# Mutating a nanobody against a PH domain

The nanobody covers a patch of β-strands and neighbouring loops on its target, a PH domain-containing protein from Euteleostomi. Hydrophobic side chains lie beside acidic ones here, bordered by a lysine-rich loop. All structures and outcomes below are computed predictions, untested by experiment.

Target sequence: LNNHTGVEGTLIKKSQQKRRTSPCNYKERLFVLDTQDLTYSEQRPGKKPSQKGCIELSRIKCVEIVCSEAPIPCSNKYPFQVVHDNCYLYIFAPDNDCRQRWVRKNKYV

Starting nanobody: QVQLVESGGGMVQPGGSLRLSCAASGFTFSSYFMSWVRRAPGKGPEWVSTISSFGSASYYADSVKGRFTISRDNAKNTLYLQMNSLKPEDTALYYCARDDGKSDDEVSFGYWGQGTQVTVSS

Predicted starting complex, target first:
Amino acid sequence: LNNHTGVEGTLIKKSQQKRRTSPCNYKERLFVLDTQDLTYSEQRPGKKPSQKGCIELSRIKCVEIVCSEAPIPCSNKYPFQVVHDNCYLYIFAPDNDCRQRWVRKNKYV
Amino acid sequence: QVQLVESGGGMVQPGGSLRLSCAASGFTFSSYFMSWVRRAPGKGPEWVSTISSFGSASYYADSVKGRFTISRDNAKNTLYLQMNSLKPEDTALYYCARDDGKSDDEVSFGYWGQGTQVTVSS
């Protein structure tokens, strides 16, 4: 990323639960990468968007492409993950070029 | 300190157009979603529109969808609202707001401008 331009785009986030018995959800989010933070927001028709999460870029440990283990129950088929603190974001891009762009841009933080 | 200064309001006939501007300073403008909120006489605040940090997504209240267009110029630290096909119901004081996204309340913002008056009447 250059210092004058951020990146944003709509991706699908898989909800990861701390426990194996918890259900997983696939949610469309607007992701925004700027110089300090990676944020993601809920998009609601006719309503103001609501931020659902914010990760300081300094807390990101790695960003990497991951394998899909099962049929993916969403339209986006290209997973990658963001590892931060003791957690991760499991994110699905609509194509491999988009996935590679997000993985590359996050590596320069 | 955060400053938001709205301008471009005025009197206009029904069916007319106005373009509002909001000059932002004191923070990194491109790091925030920005919103327009209006307050009609005798009414509480009503959310109008929100734009994402780099402008790829825009959101509108149903009452203005198709008539209003939100935009931003991050190089100039300026937020805009193009208002077309104006109706008497659009008469209000219009505020620019910095949206940190942390509240589900559509009109709860930490920083507001002073507002610019829009009056739509014959």
């Amino acid at each position: 990323l250059n210092n004058h331009t951020g990146v944003e785009g709509t991706l699908i986030k898989k909800s990861q639960q701390k426990r194996r018995t918890s259900p997983c959800n696939y949610k469309e989010r607007l992701f925004v990468l700027d110089t300090q933070d990676l944020t993601y927001s809920e998009q609601r028709p006719g309503k103001k968007p609501s931020q659902k999460g914010c990760i300081e870029l300094s807390r990101i440990k790695c960003v990497e492409i991951v394998c899909s283990e099962a049929p993916i129950p969403c339209s986006n088929k290209y997973p990658f993950q963001v590892v931060h603190d003791n957690c991760y974001l499991y994110i699905f891009a609509p194509d491999n070029d988009c996935r590679q762009r997000w993985v590359r841009k996050n590596k320069y933080v | 300190q955060v400053q938001l200064v709205e301008s471009g309001g005025g009197m206009v006939q029904p069916g007319g157009s106005l373009r509002l501007s909001c000059a932002a300073s004191g923070f990194t403008f491109s790091s925030y979603f920005m919103s327009w909120v209006r307050r009609a006489p005798g009414k509480g605040p009503e959310w109008v529109s929100t734009i994402s940090s780099f402008g790829s997504a825009s959101y509108y209240a149903d009452s203005v969808k198709g008539r209003f267009t939100i935009s931003r110029d991050n190089a100039k630290n300026t937020l805009y609202l193009q208002m077309n096909s104006l109706k008497p119901e659009d008469t209000a004081l219009y505020y620019c707001a910095r949206d940190d996204g942390k509240s589900d309340d559509e009109v709860s913002f930490g920083y507001w401008g002073q507002g610019t008056q829009v009056t739509v009447s014959s």

Numbering is sequential along each chain, not an antibody scheme. Of the nanobody's binding loops, CDR2 gathers around target Glu8, CDR1 rests against target Leu30, Val32 and Pro49, and CDR3 meets target Lys48, Ser50 and Gln51. Each trial is compared with the parent sequence, the best design so far.

## Trial 1: G101I

G101I in CDR3 is strongly disfavored by the calculation. Gly101 forms a backbone-to-backbone hydrogen bond with target Gln51, whereas the variant cannot be placed reliably. A β-branched side chain may hinder that close approach.

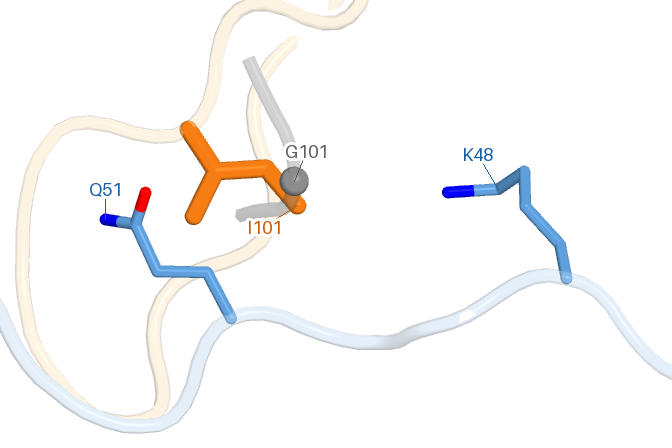
G101I overlaid on the parent pose near target Lys48 and Gln51, with the old residue gray, the new one orange and target residues blue. In every panel, a dashed line is a polar contact in that particular model; the discussion ignores those that don't recur across predictions.

## Trial 2: D100Y

With D100Y in CDR3, the modelled interface deteriorates. Asp100 only grazes target Gln51, and the tyrosine variant's placement is uncertain, so contacts do not explain the loss.

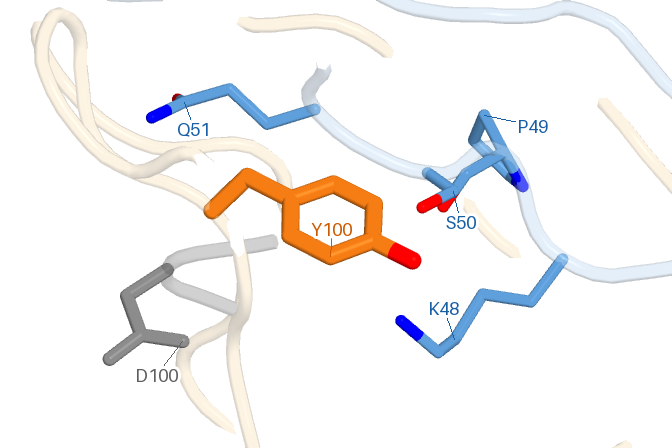
D100Y overlaid on the parent pose beside target Lys48 through Gln51.

## Trial 3: S52N and F109W

Together, S52N in CDR2 and F109W in CDR3 are heavily disfavored. Ser52 hydrogen-bonds to target Glu8, and Phe109 lies against target Lys48. Either larger replacement could crowd its site, but no dependable pose emerges.

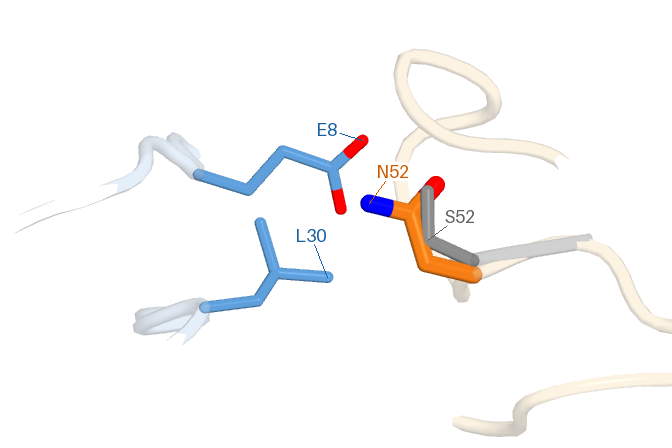
S52N overlaid on the parent pose near target Glu8 and Leu30.

## Trial 4: F54I

The modelled interface deteriorates sharply with F54I in CDR2. Phe54 covers target Gly6, Glu8 and Val32, and its backbone hydrogen-bonds to that glutamate. The variant has no convincing placement, suggesting that hydrophobicity alone cannot replace the broad ring.

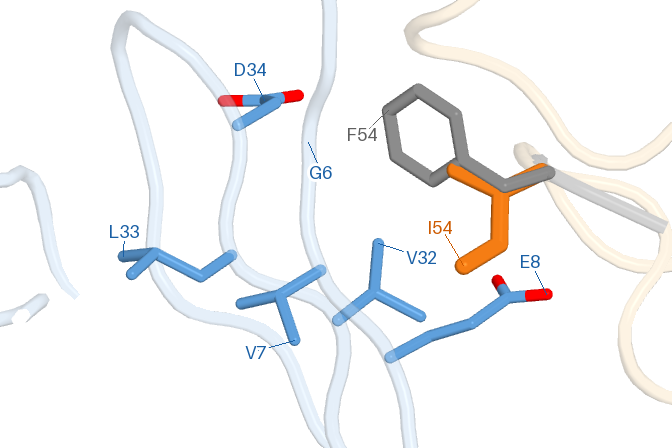
F54I overlaid on the parent pose near target Gly6, Glu8 and Val32.

## Trial 5: S31R

With S31R in CDR1, the modelled interface improves. Serine scarcely reaches target Asp34, but arginine forms salt bridges with target Asp34 and Asp37 and hydrogen-bonds to target Gln36. Its length and positive charge appear well suited to this acidic patch. S31R joins the parent sequence.

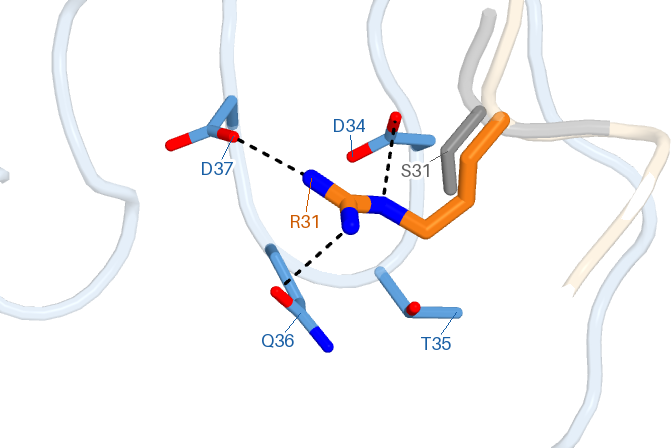
S31R beside target Asp34, Gln36 and Asp37.

## Trial 6: E106L

The calculation favors E106L in CDR3, and it is carried forward. Glu106 brushes target Lys47 and Lys48, while leucine makes no lasting contact. Binder Asp99 also loses its packing against target Lys48, and binder Gly101 its bond to target Gln51. These contacts leave the gain unexplained.

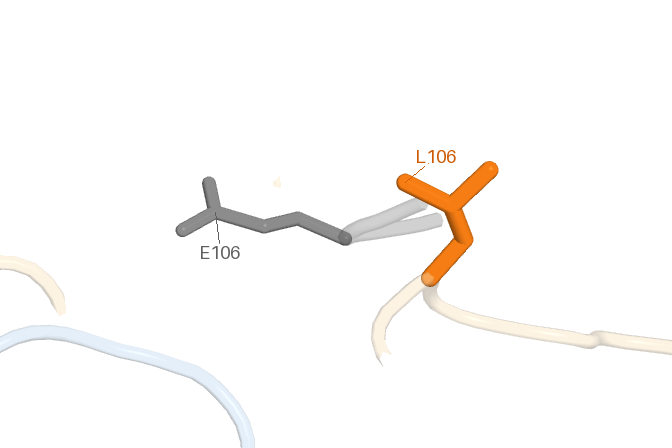
E106L with the old binder overlaid on the new pose and no target residue close enough to draw.

## Trial 7: Y59L

Y59L in CDR2 makes the modelled interface deteriorate greatly. Leucine still rests against target Gln43 and Pro49 but loses tyrosine's hydrogen bond to the glutamine. A hydroxyl held at the end of a ring probably matters here.

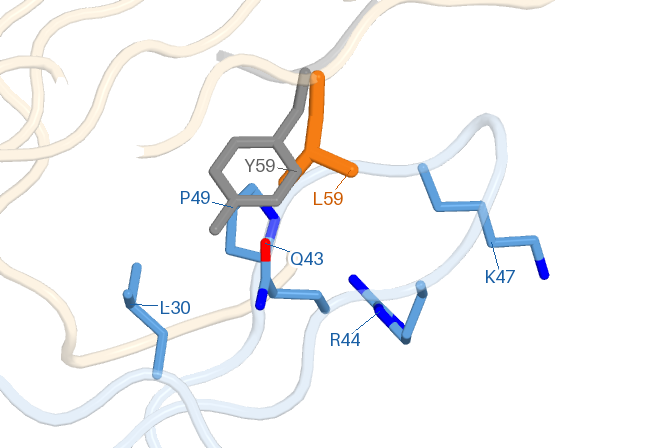
Y59L beside target Gln43 and Pro49.

## Trial 8: F54I and S56T

The CDR2 pair F54I and S56T is strongly disfavored. Phe54 now spans target Thr5 through Glu8 and Val32, while Ser56 hydrogen-bonds to target Glu8. The variant's position is unresolved. F54I fares similarly alone, so threonine need not be responsible.

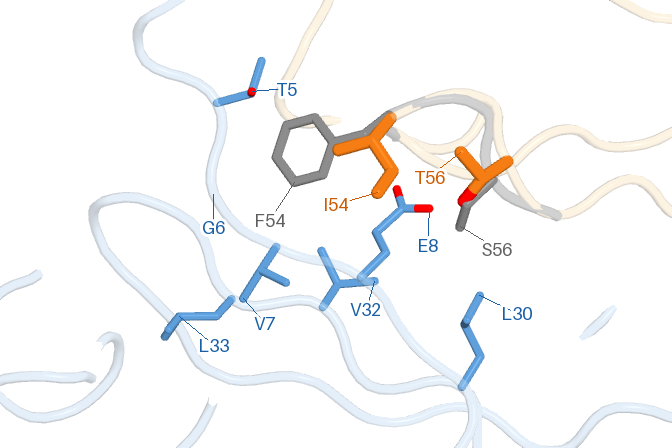
F54I and S56T overlaid on the parent pose near target Gly6, Glu8 and Val32.

## Trial 9: T50Y and G55R

Combining T50Y and G55R in CDR2 brings a large deterioration. Thr50 sits against target Pro49, and Gly55 lies at the edge of target Glu8. Both replacements add considerable bulk, but without a trustworthy pose, crowding is only a possibility.

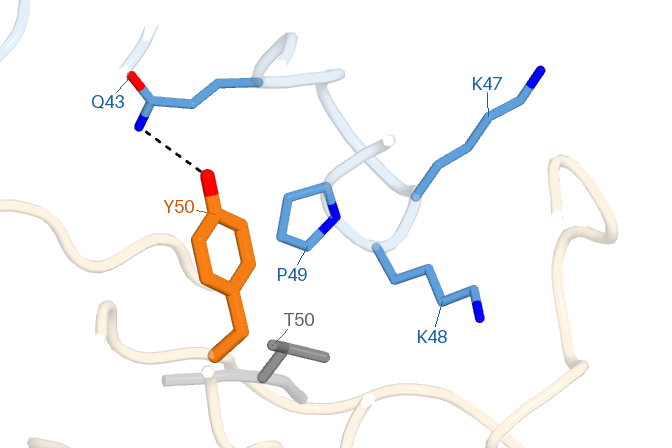
T50Y near target Gln43, Lys48 and Pro49.

## Trial 10: S53H and F54L

The calculation heavily disfavors S53H with F54L in CDR2. Ser53 lightly contacts target Glu8 and Val32, which binder Phe54 covers, and the variant finds no reliable position. Losing the phenyl ring is a plausible cause, though histidine may contribute.

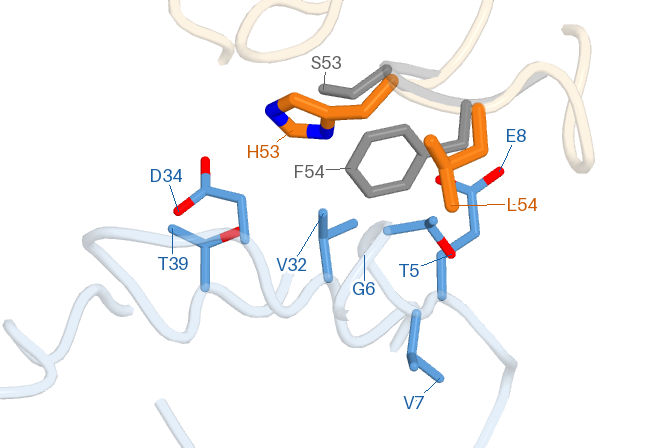
S53H and F54L near target Gly6, Glu8 and Val32.

## Trial 11: G101A and S103K

G101A and S103K in CDR3 leave the modelled interface essentially unchanged. Both original residues skim target Gln51. Alanine now settles against it, while lysine makes marginal contact with target Lys48. Position 101 apparently has room for a methyl group, but neither mutation is kept.

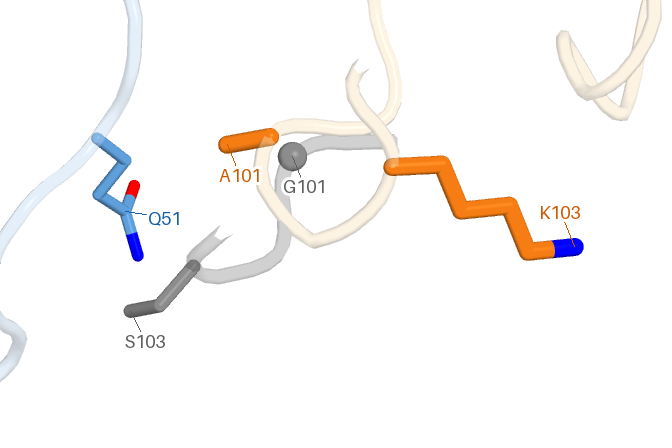
G101A and S103K near target Gln51, with the old binder overlaid on the new pose.

## Trial 12: S53P and S56T

The modelled interface improves with S53P and S56T in CDR2, and both enter the parent sequence. Proline fits against target Val32, which serine only brushes, and threonine preserves the hydrogen bonds to target Glu8. Binder Asp99 and Gly101 regain the contacts lost in trial 6. Proline may steady the loop, though the mutations' contributions are not separated.

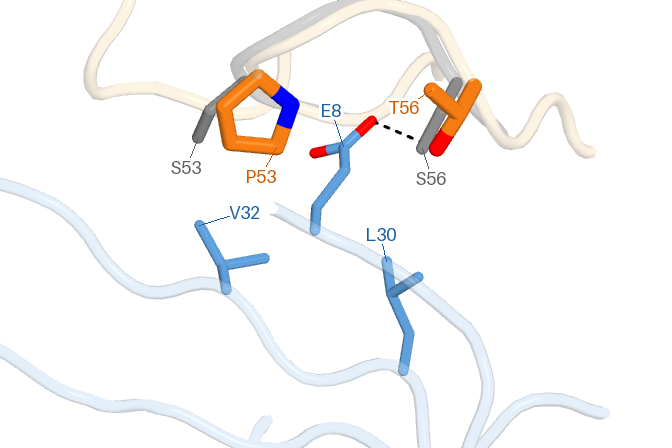
S53P and S56T beside target Glu8, Leu30 and Val32.

## Trial 13: P53V

P53V in CDR2 is strongly disfavored. Valine retains the contact with target Val32 and even adds a backbone hydrogen bond to target Glu8. Contacts do not account for the loss, which hints that proline's backbone restraint matters.

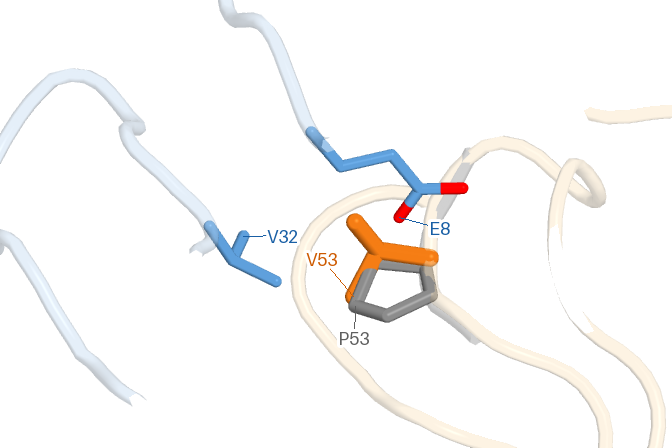
P53V beside target Glu8 and Val32.

## Trial 14: T50I

With T50I in CDR2, the modelled interface deteriorates severely. Threonine contacts target Pro49, whereas isoleucine meets target Lys48. Binder Arg31 loses its salt bridge to target Asp37, and binder Phe33 and Asp99 lose packing against target Pro49 and Lys48, respectively. The larger, nonpolar residue may shift the whole binder.

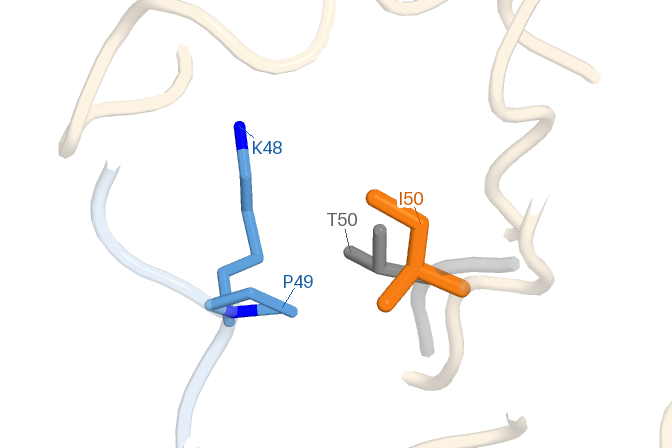
T50I beside target Lys48 and Pro49.

## Trial 15: G55P

The calculation disfavors G55P in CDR2. Glycine's backbone hydrogen bond to target Glu8 disappears, and binder Ala57 loses contact with target Leu30. Proline has no amide hydrogen to donate, a likely reason for the decline.

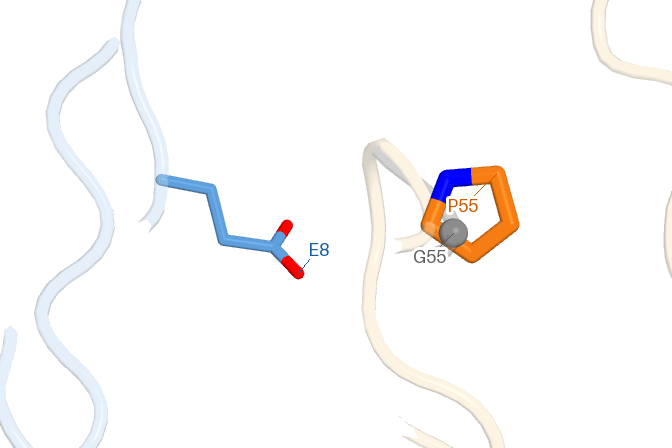
G55P beside target Glu8.

## Trial 16: S30D

S30D in CDR1 makes little difference to the modelled interface and is not retained. A faint contact with target His4 gives way to one with target Thr5, consistent with a peripheral position.

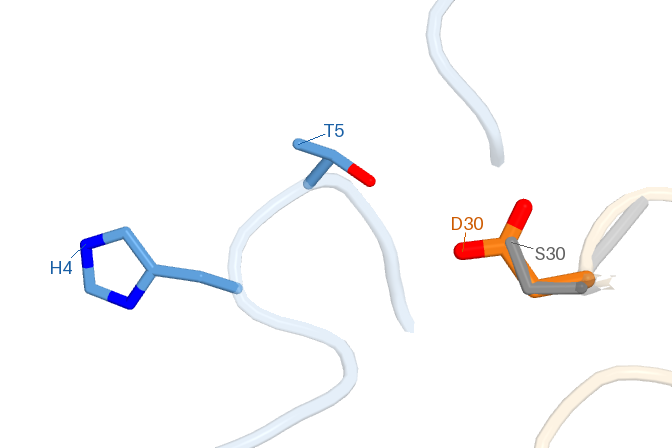
S30D near target His4 and Thr5.

## Trial 17: T56S and G101N

With T56S in CDR2 and G101N in CDR3, the modelled interface holds level, and the parent sequence stays. Serine keeps threonine's bonds to target Glu8. Asparagine preserves the backbone bond to target Gln51 and adds hydrogen bonds to target Ser41 and the backbone of target Ser50. Extra polar contacts may merely repay the cost of displacing water.

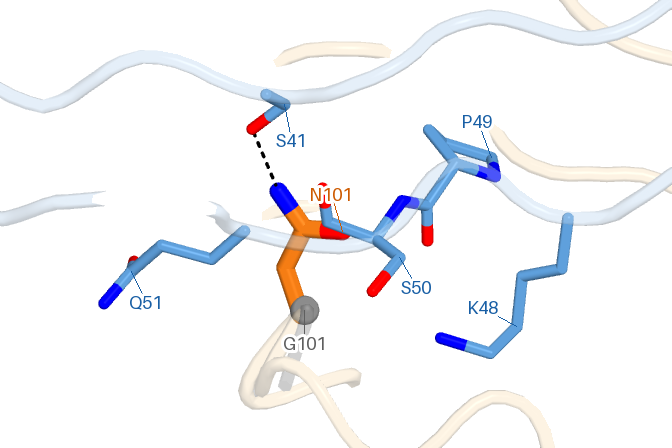
G101N near target Ser41, Ser50 and Gln51.

## Trial 18: R31K and S52Y

R31K in CDR1 with S52Y in CDR2 is heavily disfavored. Arg31 bridges target Asp34 and Asp37, and Ser52 bonds to target Glu8, but the variant cannot be positioned with confidence. Tyrosine may crowd the glutamate, or lysine may fail to reproduce arginine's bonding despite sharing its charge.

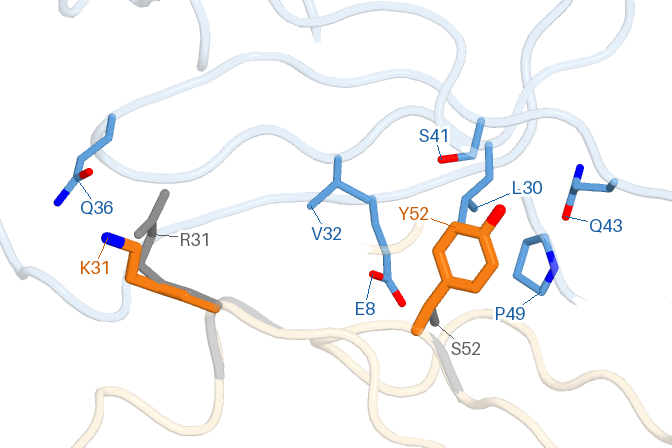
R31K and S52Y overlaid on the parent pose near target Glu8, Leu30 and Gln36.

## Trial 19: F54N and Y59S

The modelled interface deteriorates steeply with F54N and Y59S in CDR2. Asn54 hydrogen-bonds to the backbone of target Gly6 but gives up packing against target Gly6, Val7 and Val32. Ser59 keeps target Pro49 but loses target Gln43. Binder Arg31, Phe33 and Gly55 also shed contacts, suggesting that one or both rings help seat the binder.

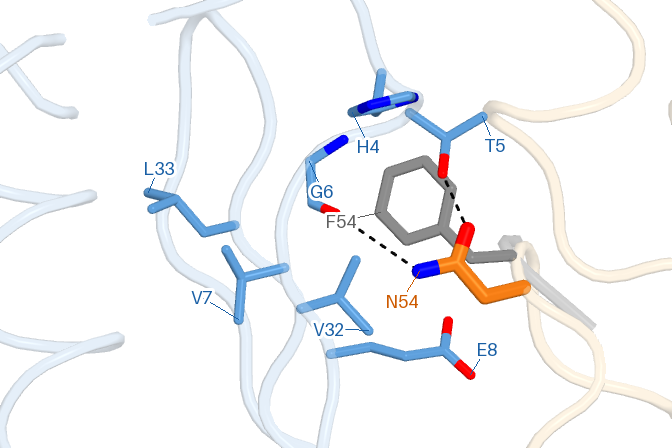
F54N near target Gly6, Val7, Glu8 and Val32.

## The design with S31R, S53P, S56T and E106L

The best design comes from trial 12. The calculation strongly favors it over the start, although confidence in its predicted interface is moderate.

Final nanobody: QVQLVESGGGMVQPGGSLRLSCAASGFTFSRYFMSWVRRAPGKGPEWVSTISPFGTASYYADSVKGRFTISRDNAKNTLYLQMNSLKPEDTALYYCARDDGKSDDLVSFGYWGQGTQVTVSS

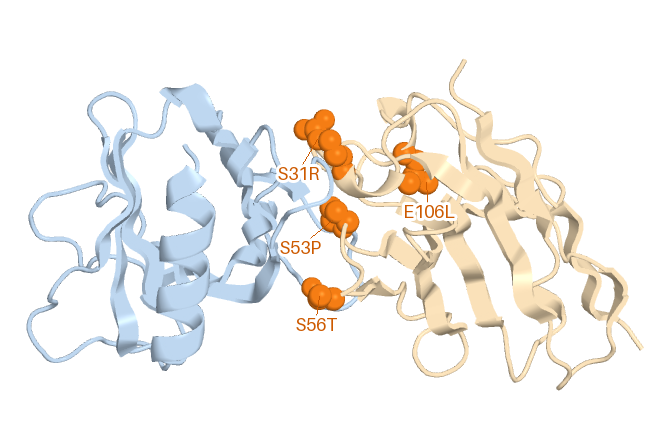
The final complex, with the target pale blue, the binder pale orange and side chains that differ from the start as orange spheres.

## What this target wants from a binder

The predictions favor a CDR2 that surrounds target Glu8 with hydrogen-bond donors: small hydroxyl side chains at binder positions 52 and 56, and the backbone from 54 to 56. Alongside these, they favor binder Pro53 and the aromatic Phe54 against target Val32.

Around that centre, the preferred design has the long, positive Arg31 facing target Asp34 and Asp37, Tyr59 bonding to target Gln43, and compact Thr50 against target Pro49. Binder Phe33 covers target Leu30 and Pro49, while binder Trp47 and Asp99 engage target Lys48, though no trial varies these three. Leucine is favored at binder position 106 for unclear reasons.

The calculations argue against replacing binder Phe54 or Tyr59 with aliphatic residues, and against isoleucine at 50 or 101, valine at 53, proline at 55 and tyrosine at 100. Overall, they favor preserving the shape of CDR2 while complementing the target's nearby acidic patch.